# Side-chain changes in a nanobody against UPF0235 protein C882_4304

A tryptophan, with its broad two-ring side chain, sits in a helix near the C-terminus of our target, UPF0235 protein C882_4304 from Alphaproteobacteria. Here we compare a series of nanobody variants against this protein. All structures and outcomes come from a prediction model, so real binding may differ.

Target sequence: MAAADPDIADAPPLEPCARGVRLFVRLTPKASRNALQGLAADADGGRVLKVAVTAVPENGKANQALVKLLAKVWKLPKSAVSITAGATDRRKTLLIESDDPQALADHLWERMRDHG

Starting nanobody: EVQLVESGGGLVQPGGSLRLSCAASGRSLFLYLQAWYRQAPGKGRELVAGITFLDNTAYADSVKGRFTISRDNAKNTLYLQMNSLRPEDTAVYYCAAVPWARGGRLSLSASNFGYWGQGTLVTVSS

Co-folded model of the target and the binder:
Amino acid sequence: MAAADPDIADAPPLEPCARGVRLFVRLTPKASRNALQGLAADADGGRVLKVAVTAVPENGKANQALVKLLAKVWKLPKSAVSITAGATDRRKTLLIESDDPQALADHLWERMRDHG
Amino acid sequence: EVQLVESGGGLVQPGGSLRLSCAASGRSLFLYLQAWYRQAPGKGRELVAGITFLDNTAYADSVKGRFTISRDNAKNTLYLQMNSLRPEDTAVYYCAAVPWARGGRLSLSASNFGYWGQGTLVTVSS
Repeated sequence: MAAADPDIADAPPLEPCARGVRLFVRLTPKASRNALQGLAADADGGRVLKVAVTAVPENGKANQALVKLLAKVWKLPKSAVSITAGATDRRKTLLIESDDPQALADHLWERMRDHG
Repeated sequence: EVQLVESGGGLVQPGGSLRLSCAASGRSLFLYLQAWYRQAPGKGRELVAGITFLDNTAYADSVKGRFTISRDNAKNTLYLQMNSLRPEDTAVYYCAAVPWARGGRLSLSASNFGYWGQGTLVTVSS
């Protein structure tokens, strides 16, 4: 096979890394409820997890609500969940710290796939 | 550690069918890019089919319409259904897997795959 496979370019909304799992999210603030809303295609050709929060976007309130919601839904310590990029952007990268990044990635994917 | 074991190969007449299985152990392959490759005598290893974490599939032109890749995540098993077999399909068939990584966009090039089975021989002959 000499040609690249363009149909395989799609990627999940998470990846293991040295410190845990990177998670790629699109956040909607000022929503009617706090909820995980499934997967969507992102401009980079991968997938993102859509998340809605009722909190306003100002002063980091929506970011705080996002971290709280994910920690609650996935039963993680809040201290293990942080935003590492996109603090002022609806598109965010989070780090979820883990001693076993691949196992955490597999677990979170199972939970996301059921919503998506 | 991920281990892959193929089965289901054998001797079949032209026009016949076989179903190959690739059982994975060590961990679940939900997020892995998985593929079937084959190597005919005297030739290089070539892609047959690939499947993504969302079950999107791709096929080599030579097998489209005749072969179907699928998987059963509950059994951690990858399948290749081969119909309308031809003598040109004679080869050792290998399953392969690699963890799916964002931003690095993995292709179905054999060099990108880190885990390989030992192969199962398919012979198509009258």

Each design is compared with its parent, the best design so far. Numbering runs sequentially along each chain and follows no antibody scheme. CDR1, CDR2 and CDR3 are the nanobody's binding loops.

## R102T

What happens when Arg102 in CDR3 becomes a small, neutral threonine? The starting nanobody has no reliable placement on the target, so the arginine's contacts are unknown.

Result: A predicted loss. The variant's placement is also uncertain, leaving no contacts to explain it.

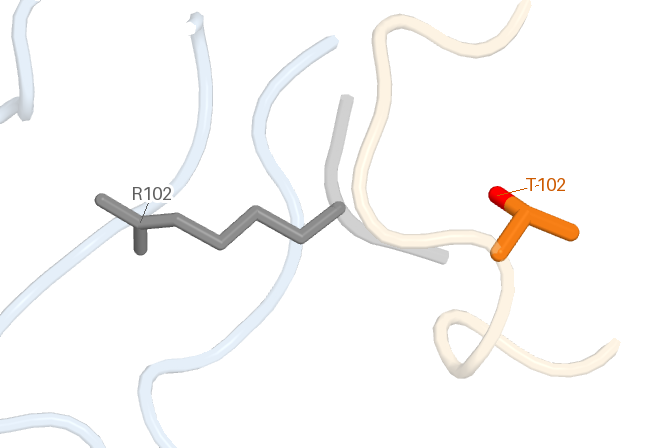
R102T with the old binder overlaid on the new pose, the old side chain gray and the new one orange; target residues, blue in other close-ups, are too distant to draw. Here and below, any dashes link polar atoms that lie close in one sampled model; the description keeps to bonds found in a majority of the models.

## T52M + R105L

Does the binder benefit from hydrophobic side chains in place of Thr52 in CDR2 and Arg105 in CDR3? Neither has a known partner on the target.

Result: The calculation disfavors the pair. The binding geometry stays unresolved, and the two effects cannot be separated.

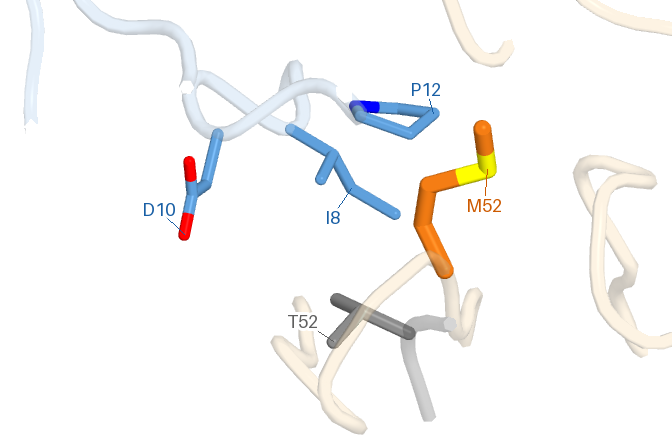
T52M with target residues Ile8, Asp10 and Pro12.

## R27T

Does CDR1 need the positive charge of Arg27, whose contacts are likewise unknown, or will threonine do?

Result: The prediction is essentially unchanged. There is still no dependable model of the complex, and the starting sequence remains the parent.

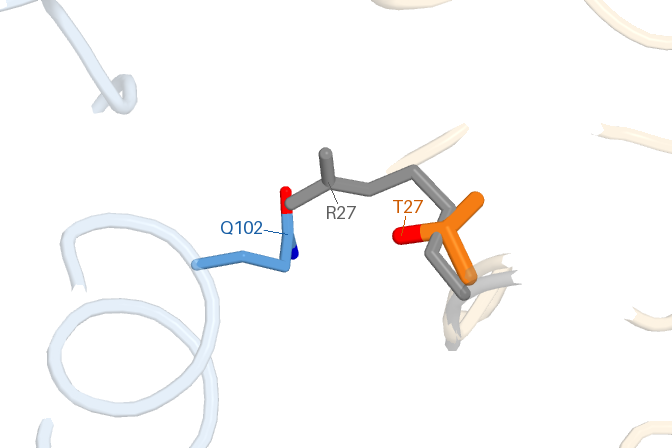
R27T near target Gln102, with the old binder overlaid on the new pose.

## N56Y

How does a large aromatic tyrosine compare with Asn56, a small CDR2 amide with no established contacts?

Result: This design is predicted to bind more weakly. Neither version settles convincingly on the target, so the cause is unclear.

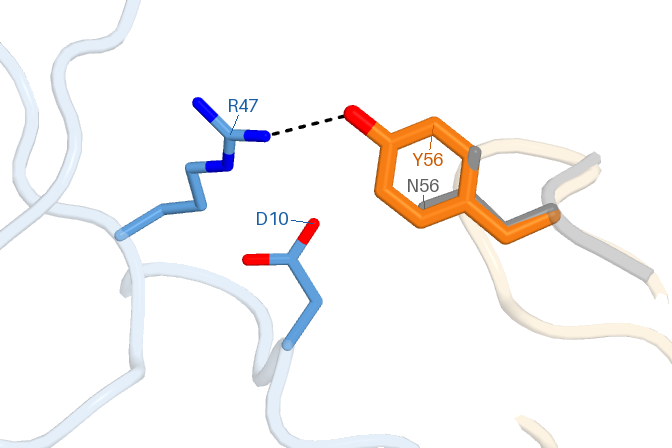
N56Y with target residues Asp10 and Arg47.

## F30Q

What if Phe30 in CDR1 trades its nonpolar ring for a glutamine amide? The parent offers no trustworthy picture of what the ring touches.

Result: A large predicted gain, and F30Q is carried forward. The nanobody now takes a well-defined position. Gln30 lies against the target's Trp109 and Glu110, hydrogen bonding to Glu110 and to the backbone of Asp106. Glutamine probably suits this acidic helix because it can rest against the tryptophan while donating hydrogen bonds, which a phenyl ring cannot supply.

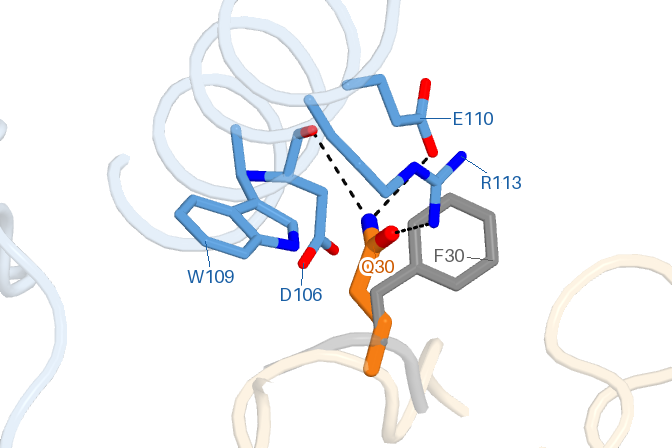
F30Q with target residues Asp106, Trp109, Glu110 and Arg113.

## P99F + L106R

How does CDR3 respond to an added aromatic ring and a positive charge? Its Pro99 makes no consistent target contact, while Leu106 shares a backbone-to-backbone hydrogen bond with target Ile8.

Result: The pair is favored by the calculation, and both changes join the parent. Phe99 meets target Pro12, Glu15 and Pro16, while Arg106 only grazes Pro6 and Ala9. Binder Leu31 picks up target Leu14, and binder Phe53 picks up Pro13. In exchange, binder Leu47 leaves Pro6, and binder Trp100 leaves Asp10 and Pro12. Aromatic rings often pack well against proline, but this comparison cannot credit either change alone.

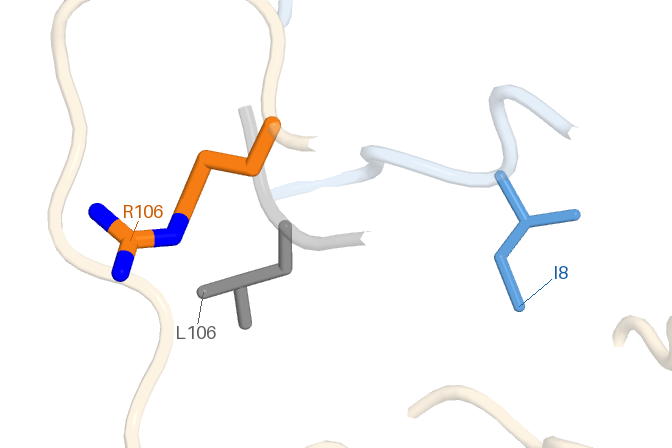
L106R with target residue Ile8.

## F99M

Can flexible methionine stand in for the binder's Phe99, which rests against target Pro12, Glu15 and Pro16?

Result: Binding is predicted to be weaker, so Phe99 stays. Met99 retains only the Pro16 contact. A broad, flat ring seems to span this proline-rich stretch better than a narrow hydrophobic chain.

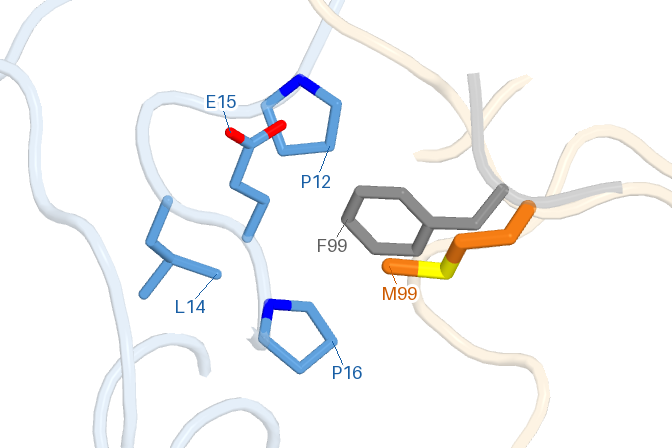
F99M with target residues Pro12, Leu14, Glu15 and Pro16.

## T52V

Thr52 in CDR2 leans on target Ile8. What follows when valine keeps its shape but replaces its hydroxyl with a methyl group?

Result: The calculation strongly disfavors the change. Val52 still touches Ile8, but contacts shift elsewhere. Binder Leu31 loses target Leu14 and binder Phe99 loses Pro12, while binder Ala58, Trp100 and Arg102 gain contacts with Pro6, Ala11 and the Pro12 backbone, respectively. A polar group may matter at position 52, though the local contacts do not explain so large an effect.

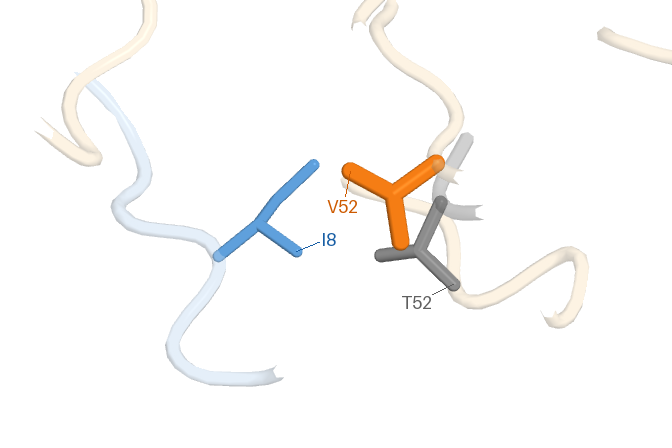
T52V with target residue Ile8.

## Q30Y + S109M

What do bulkier side chains do at binder positions 30 and 109? Gln30 touches target Trp109 and hydrogen bonds to Glu110, while the binder's own Ser109, in CDR3, has no regular partner.

Result: A large predicted loss. Tyr30 touches Trp109 and bonds to the Asp106 backbone but lacks the Glu110 bond, and Met109 merely brushes target Asp5. Despite some new packing elsewhere, binder Leu31 loses target Leu14 and Ala105. The larger ring may unsettle CDR1 against the helix, although methionine could share the blame.

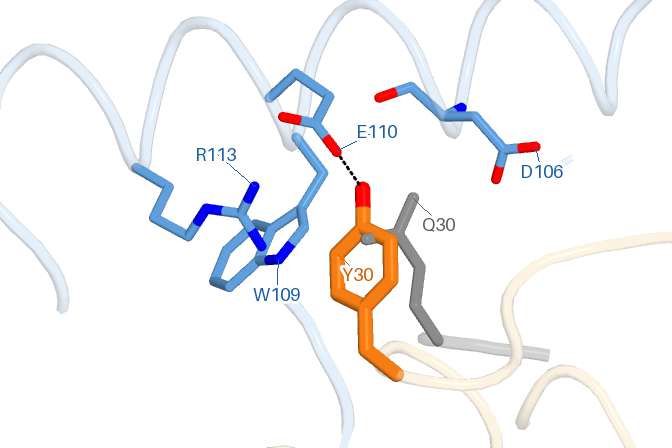
Q30Y with target residues Asp106, Trp109, Glu110 and Arg113.

## S107T

Ser107 in CDR3 makes only glancing contact with target Pro6. Does threonine's extra methyl group make a difference?

Result: The calculation shows no real preference, and serine stays. Thr107 has no persistent target contact, and binder Trp100 loses its contact with Ile8. Position 107 appears to be peripheral.

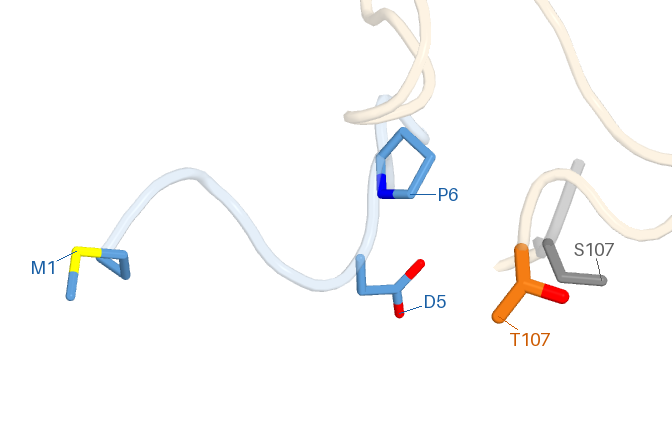
S107T with target residues Met1, Asp5 and Pro6.

## F53L

Phe53 in CDR2 contacts target Asp10, Ala11, Pro12, Pro13, Arg47 and Trp109. How does leucine, also hydrophobic but smaller, fare there?

Result: The design is predicted to bind much more weakly. Leu53 keeps Asp10, Pro12 and Trp109 but loses the rest. Binder Phe99 also slips off Pro12 and binder Arg102 off Gly46, while binder Leu54 and Trp100 gain contacts around Asp10. The phenyl ring likely bridges the target's loop, strand and helix in a way that leucine cannot.

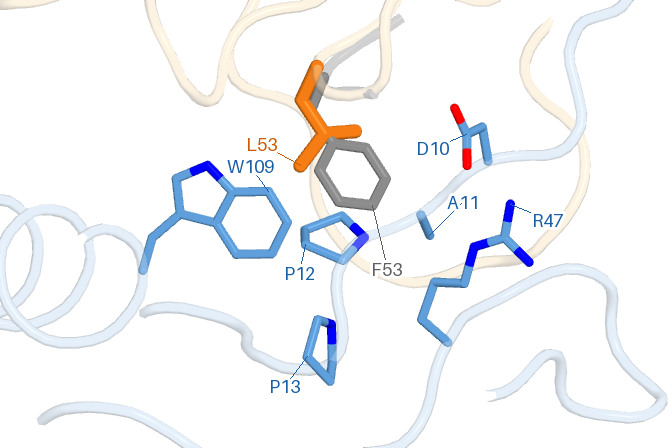
F53L with target residues Asp10, Ala11, Pro12, Pro13, Arg47 and Trp109.

## T52Y

What if the binder's Thr52, beside target Ile8, becomes tyrosine, which carries its hydroxyl on a much larger frame?

Result: A computed tie, so the parent stands. Tyr52 reaches Asp10 and Pro12 as well as Ile8, and binder Asn56 gains a hydrogen bond to the Asp7 backbone. However, binder Phe53 loses Pro13 and binder Trp100 loses Ile8. There seems to be room for bulk here, with the gains and losses perhaps cancelling.

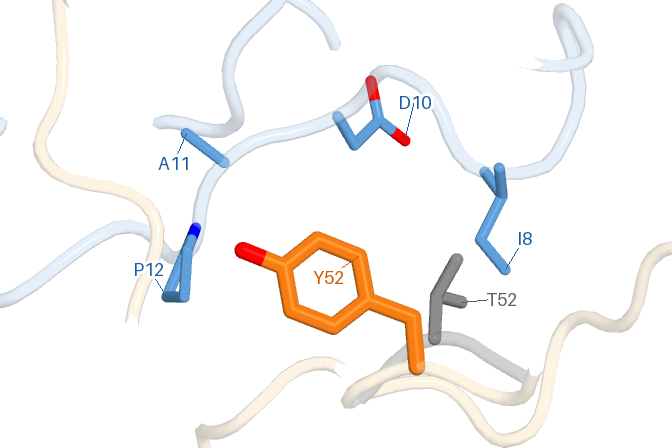
T52Y with target residues Ile8, Asp10, Ala11 and Pro12.

## R102K

Is lysine equivalent to arginine at binder position 102? Arg102 forms salt bridges with target Asp42 and Asp44, lies against Phe24 and Gly46, and hydrogen bonds to the Arg47 backbone. Its own backbone bonds to Glu15.

Result: Predicted binding holds about level, and arginine is retained. Lys102 preserves the Glu15, Phe24 and Asp42 interactions while giving up the others. A long, positive side chain near Asp42 may be most of what is needed, which would also fit the earlier predicted loss with threonine.

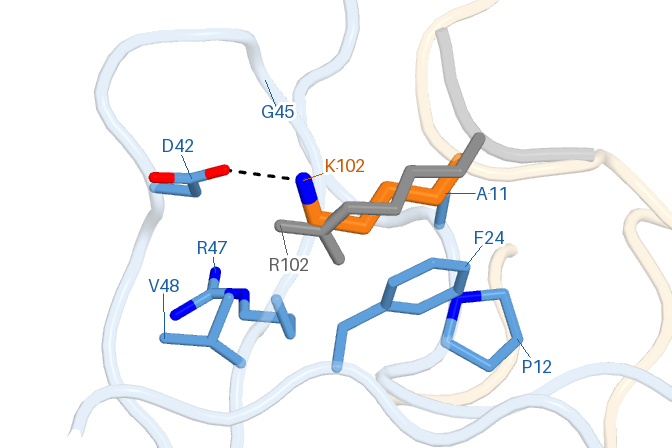
R102K with nearby target residues including Phe24, Asp42 and Arg47.

## T52N

How does an amide compare with the hydroxyl of binder Thr52, whose only target contact is packing against Ile8?

Result: Asparagine brings a predicted gain and enters the parent. Asn52 keeps the Ile8 packing and adds hydrogen bonds to the backbones of target Asp7 and Ile8, although binder Trp100 loses its Ile8 contact. The new bonds are the likely benefit. Threonine and tyrosine are polar but do not form them, and valine's side chain cannot.

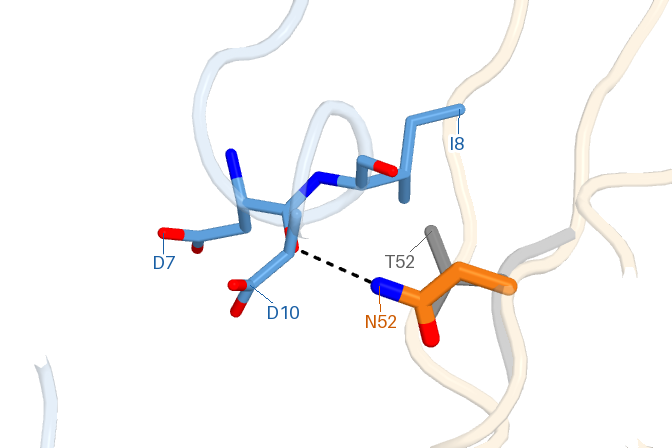
T52N with target residues Asp7, Ile8 and Asp10.

## R27Q

In the current parent, Arg27 of CDR1 touches target Gln102 and hydrogen bonds to it. What does a neutral glutamine do in its place?

Result: The prediction hardly moves, and Arg27 stays. Gln27 keeps the packing without the hydrogen bond, and binder Leu108 gains a contact with target Ala4. The bond to Gln102 probably contributes little.

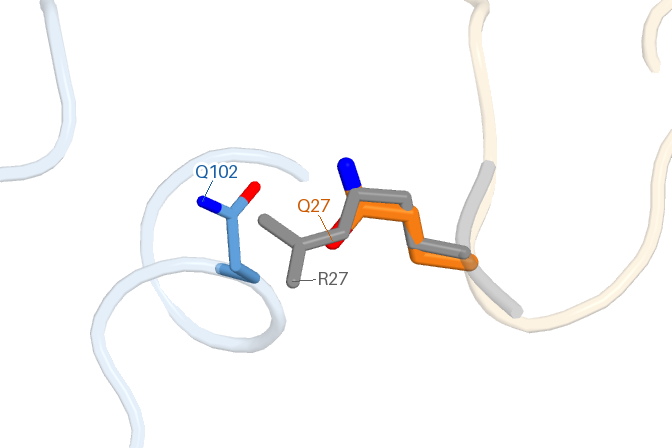
R27Q with target residue Gln102.

## R106S

Arg106 in CDR3 now hydrogen bonds to the backbone of target Asp44. What happens when it shrinks to serine?

Result: Neither version is clearly favored by the calculation, so the parent is kept. Ser106 has no lasting target contact, and binder Arg27 loses its bond to Gln102. Arginine therefore looks dispensable at 106, suggesting that the earlier paired gain owes more to adding Phe99 or removing Leu106.

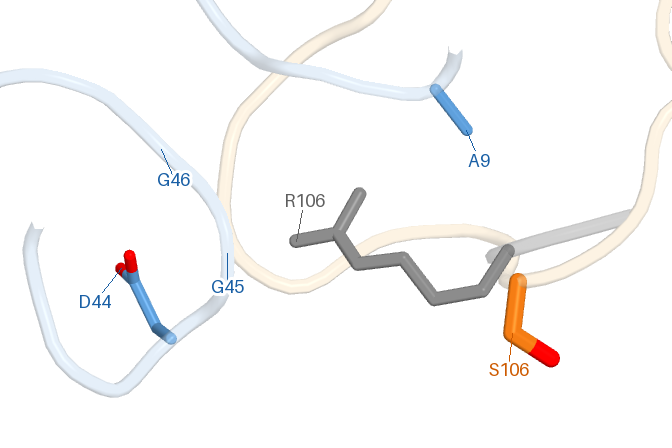
R106S with target residues Ala9, Asp44, Gly45 and Gly46.

## A58W + F99H

Ala58 in CDR2 sits against target Asp5 and Ile8, while binder Phe99 covers Pro12, Glu15 and Pro16. How do a bulky tryptophan and a polar histidine ring perform in their places?

Result: Together they produce a large predicted loss. Trp58 touches Ala2, Asp5 and Pro6 but not Ile8, and His99 loses Pro12. Binder Gln30, Leu31 and Phe53 lose interactions with Asp106, Leu14 and Pro13, respectively, although binder Arg102 gains hydrogen bonds. Either change could be disturbing the fit along the target's N-terminal stretch.

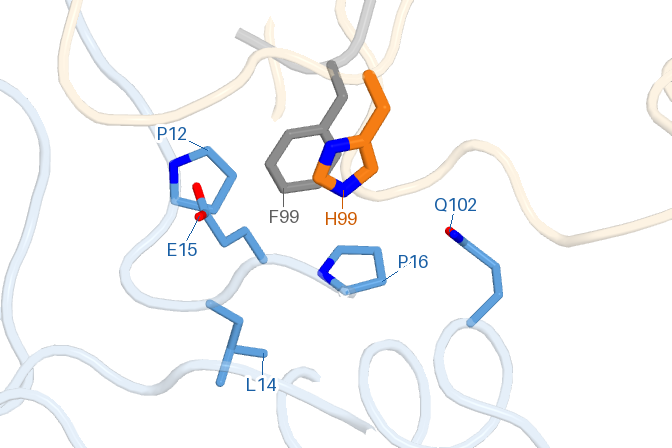
F99H with target residues Pro12, Leu14, Glu15, Pro16 and Gln102.

## F30Q + T52N + P99F + L106R

The best design of the series carries these four changes. It has a confidently modelled interface and is predicted to bind much more tightly than the start.

Final nanobody: EVQLVESGGGLVQPGGSLRLSCAASGRSLQLYLQAWYRQAPGKGRELVAGINFLDNTAYADSVKGRFTISRDNAKNTLYLQMNSLRPEDTAVYYCAAVFWARGGRRSLSASNFGYWGQGTLVTVSS

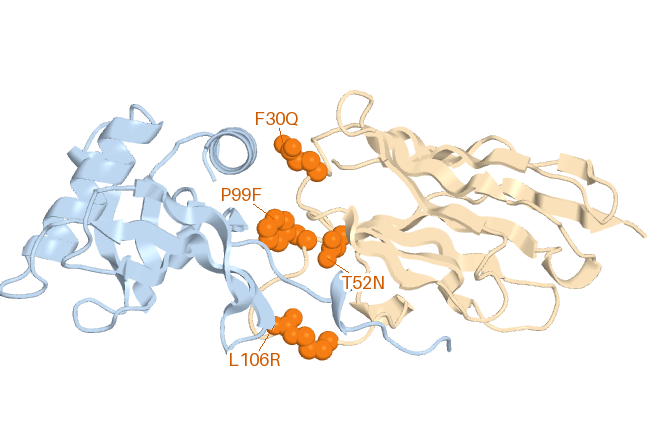
The whole final complex, with the target pale blue, the binder pale orange and side chains that differ from the start shown as orange spheres.

## What this target wants from a binder

The predictions favor aromatic rings along the target's proline-rich stretch. Binder Phe53 links Asp10 through Pro13 with Arg47 and Trp109, while binder Phe99 covers Pro12, Glu15 and Pro16. Binder Leu31, never varied here, adds hydrophobic packing against Pro12, Leu14, Ala105 and Trp109.

Around that core, the calculation prefers amides: Gln30 for hydrogen bonds to target Asp106 and Glu110, and Asn52 for the backbone of Asp7 and Ile8. At binder position 102, either arginine or lysine supplies a positive charge for target Asp42. Binder positions 27, 106 and 107 tolerate the single changes tried.

The predictions argue against phenylalanine at 30, valine at 52, and nonaromatic replacements such as leucine at 53 or methionine at 99. Threonine at 102 and tyrosine at 56 are also disfavored, though only in designs without a reliable structure. T52M + R105L, Q30Y + S109M and A58W + F99H are predicted losses as pairs, with each member's share unresolved.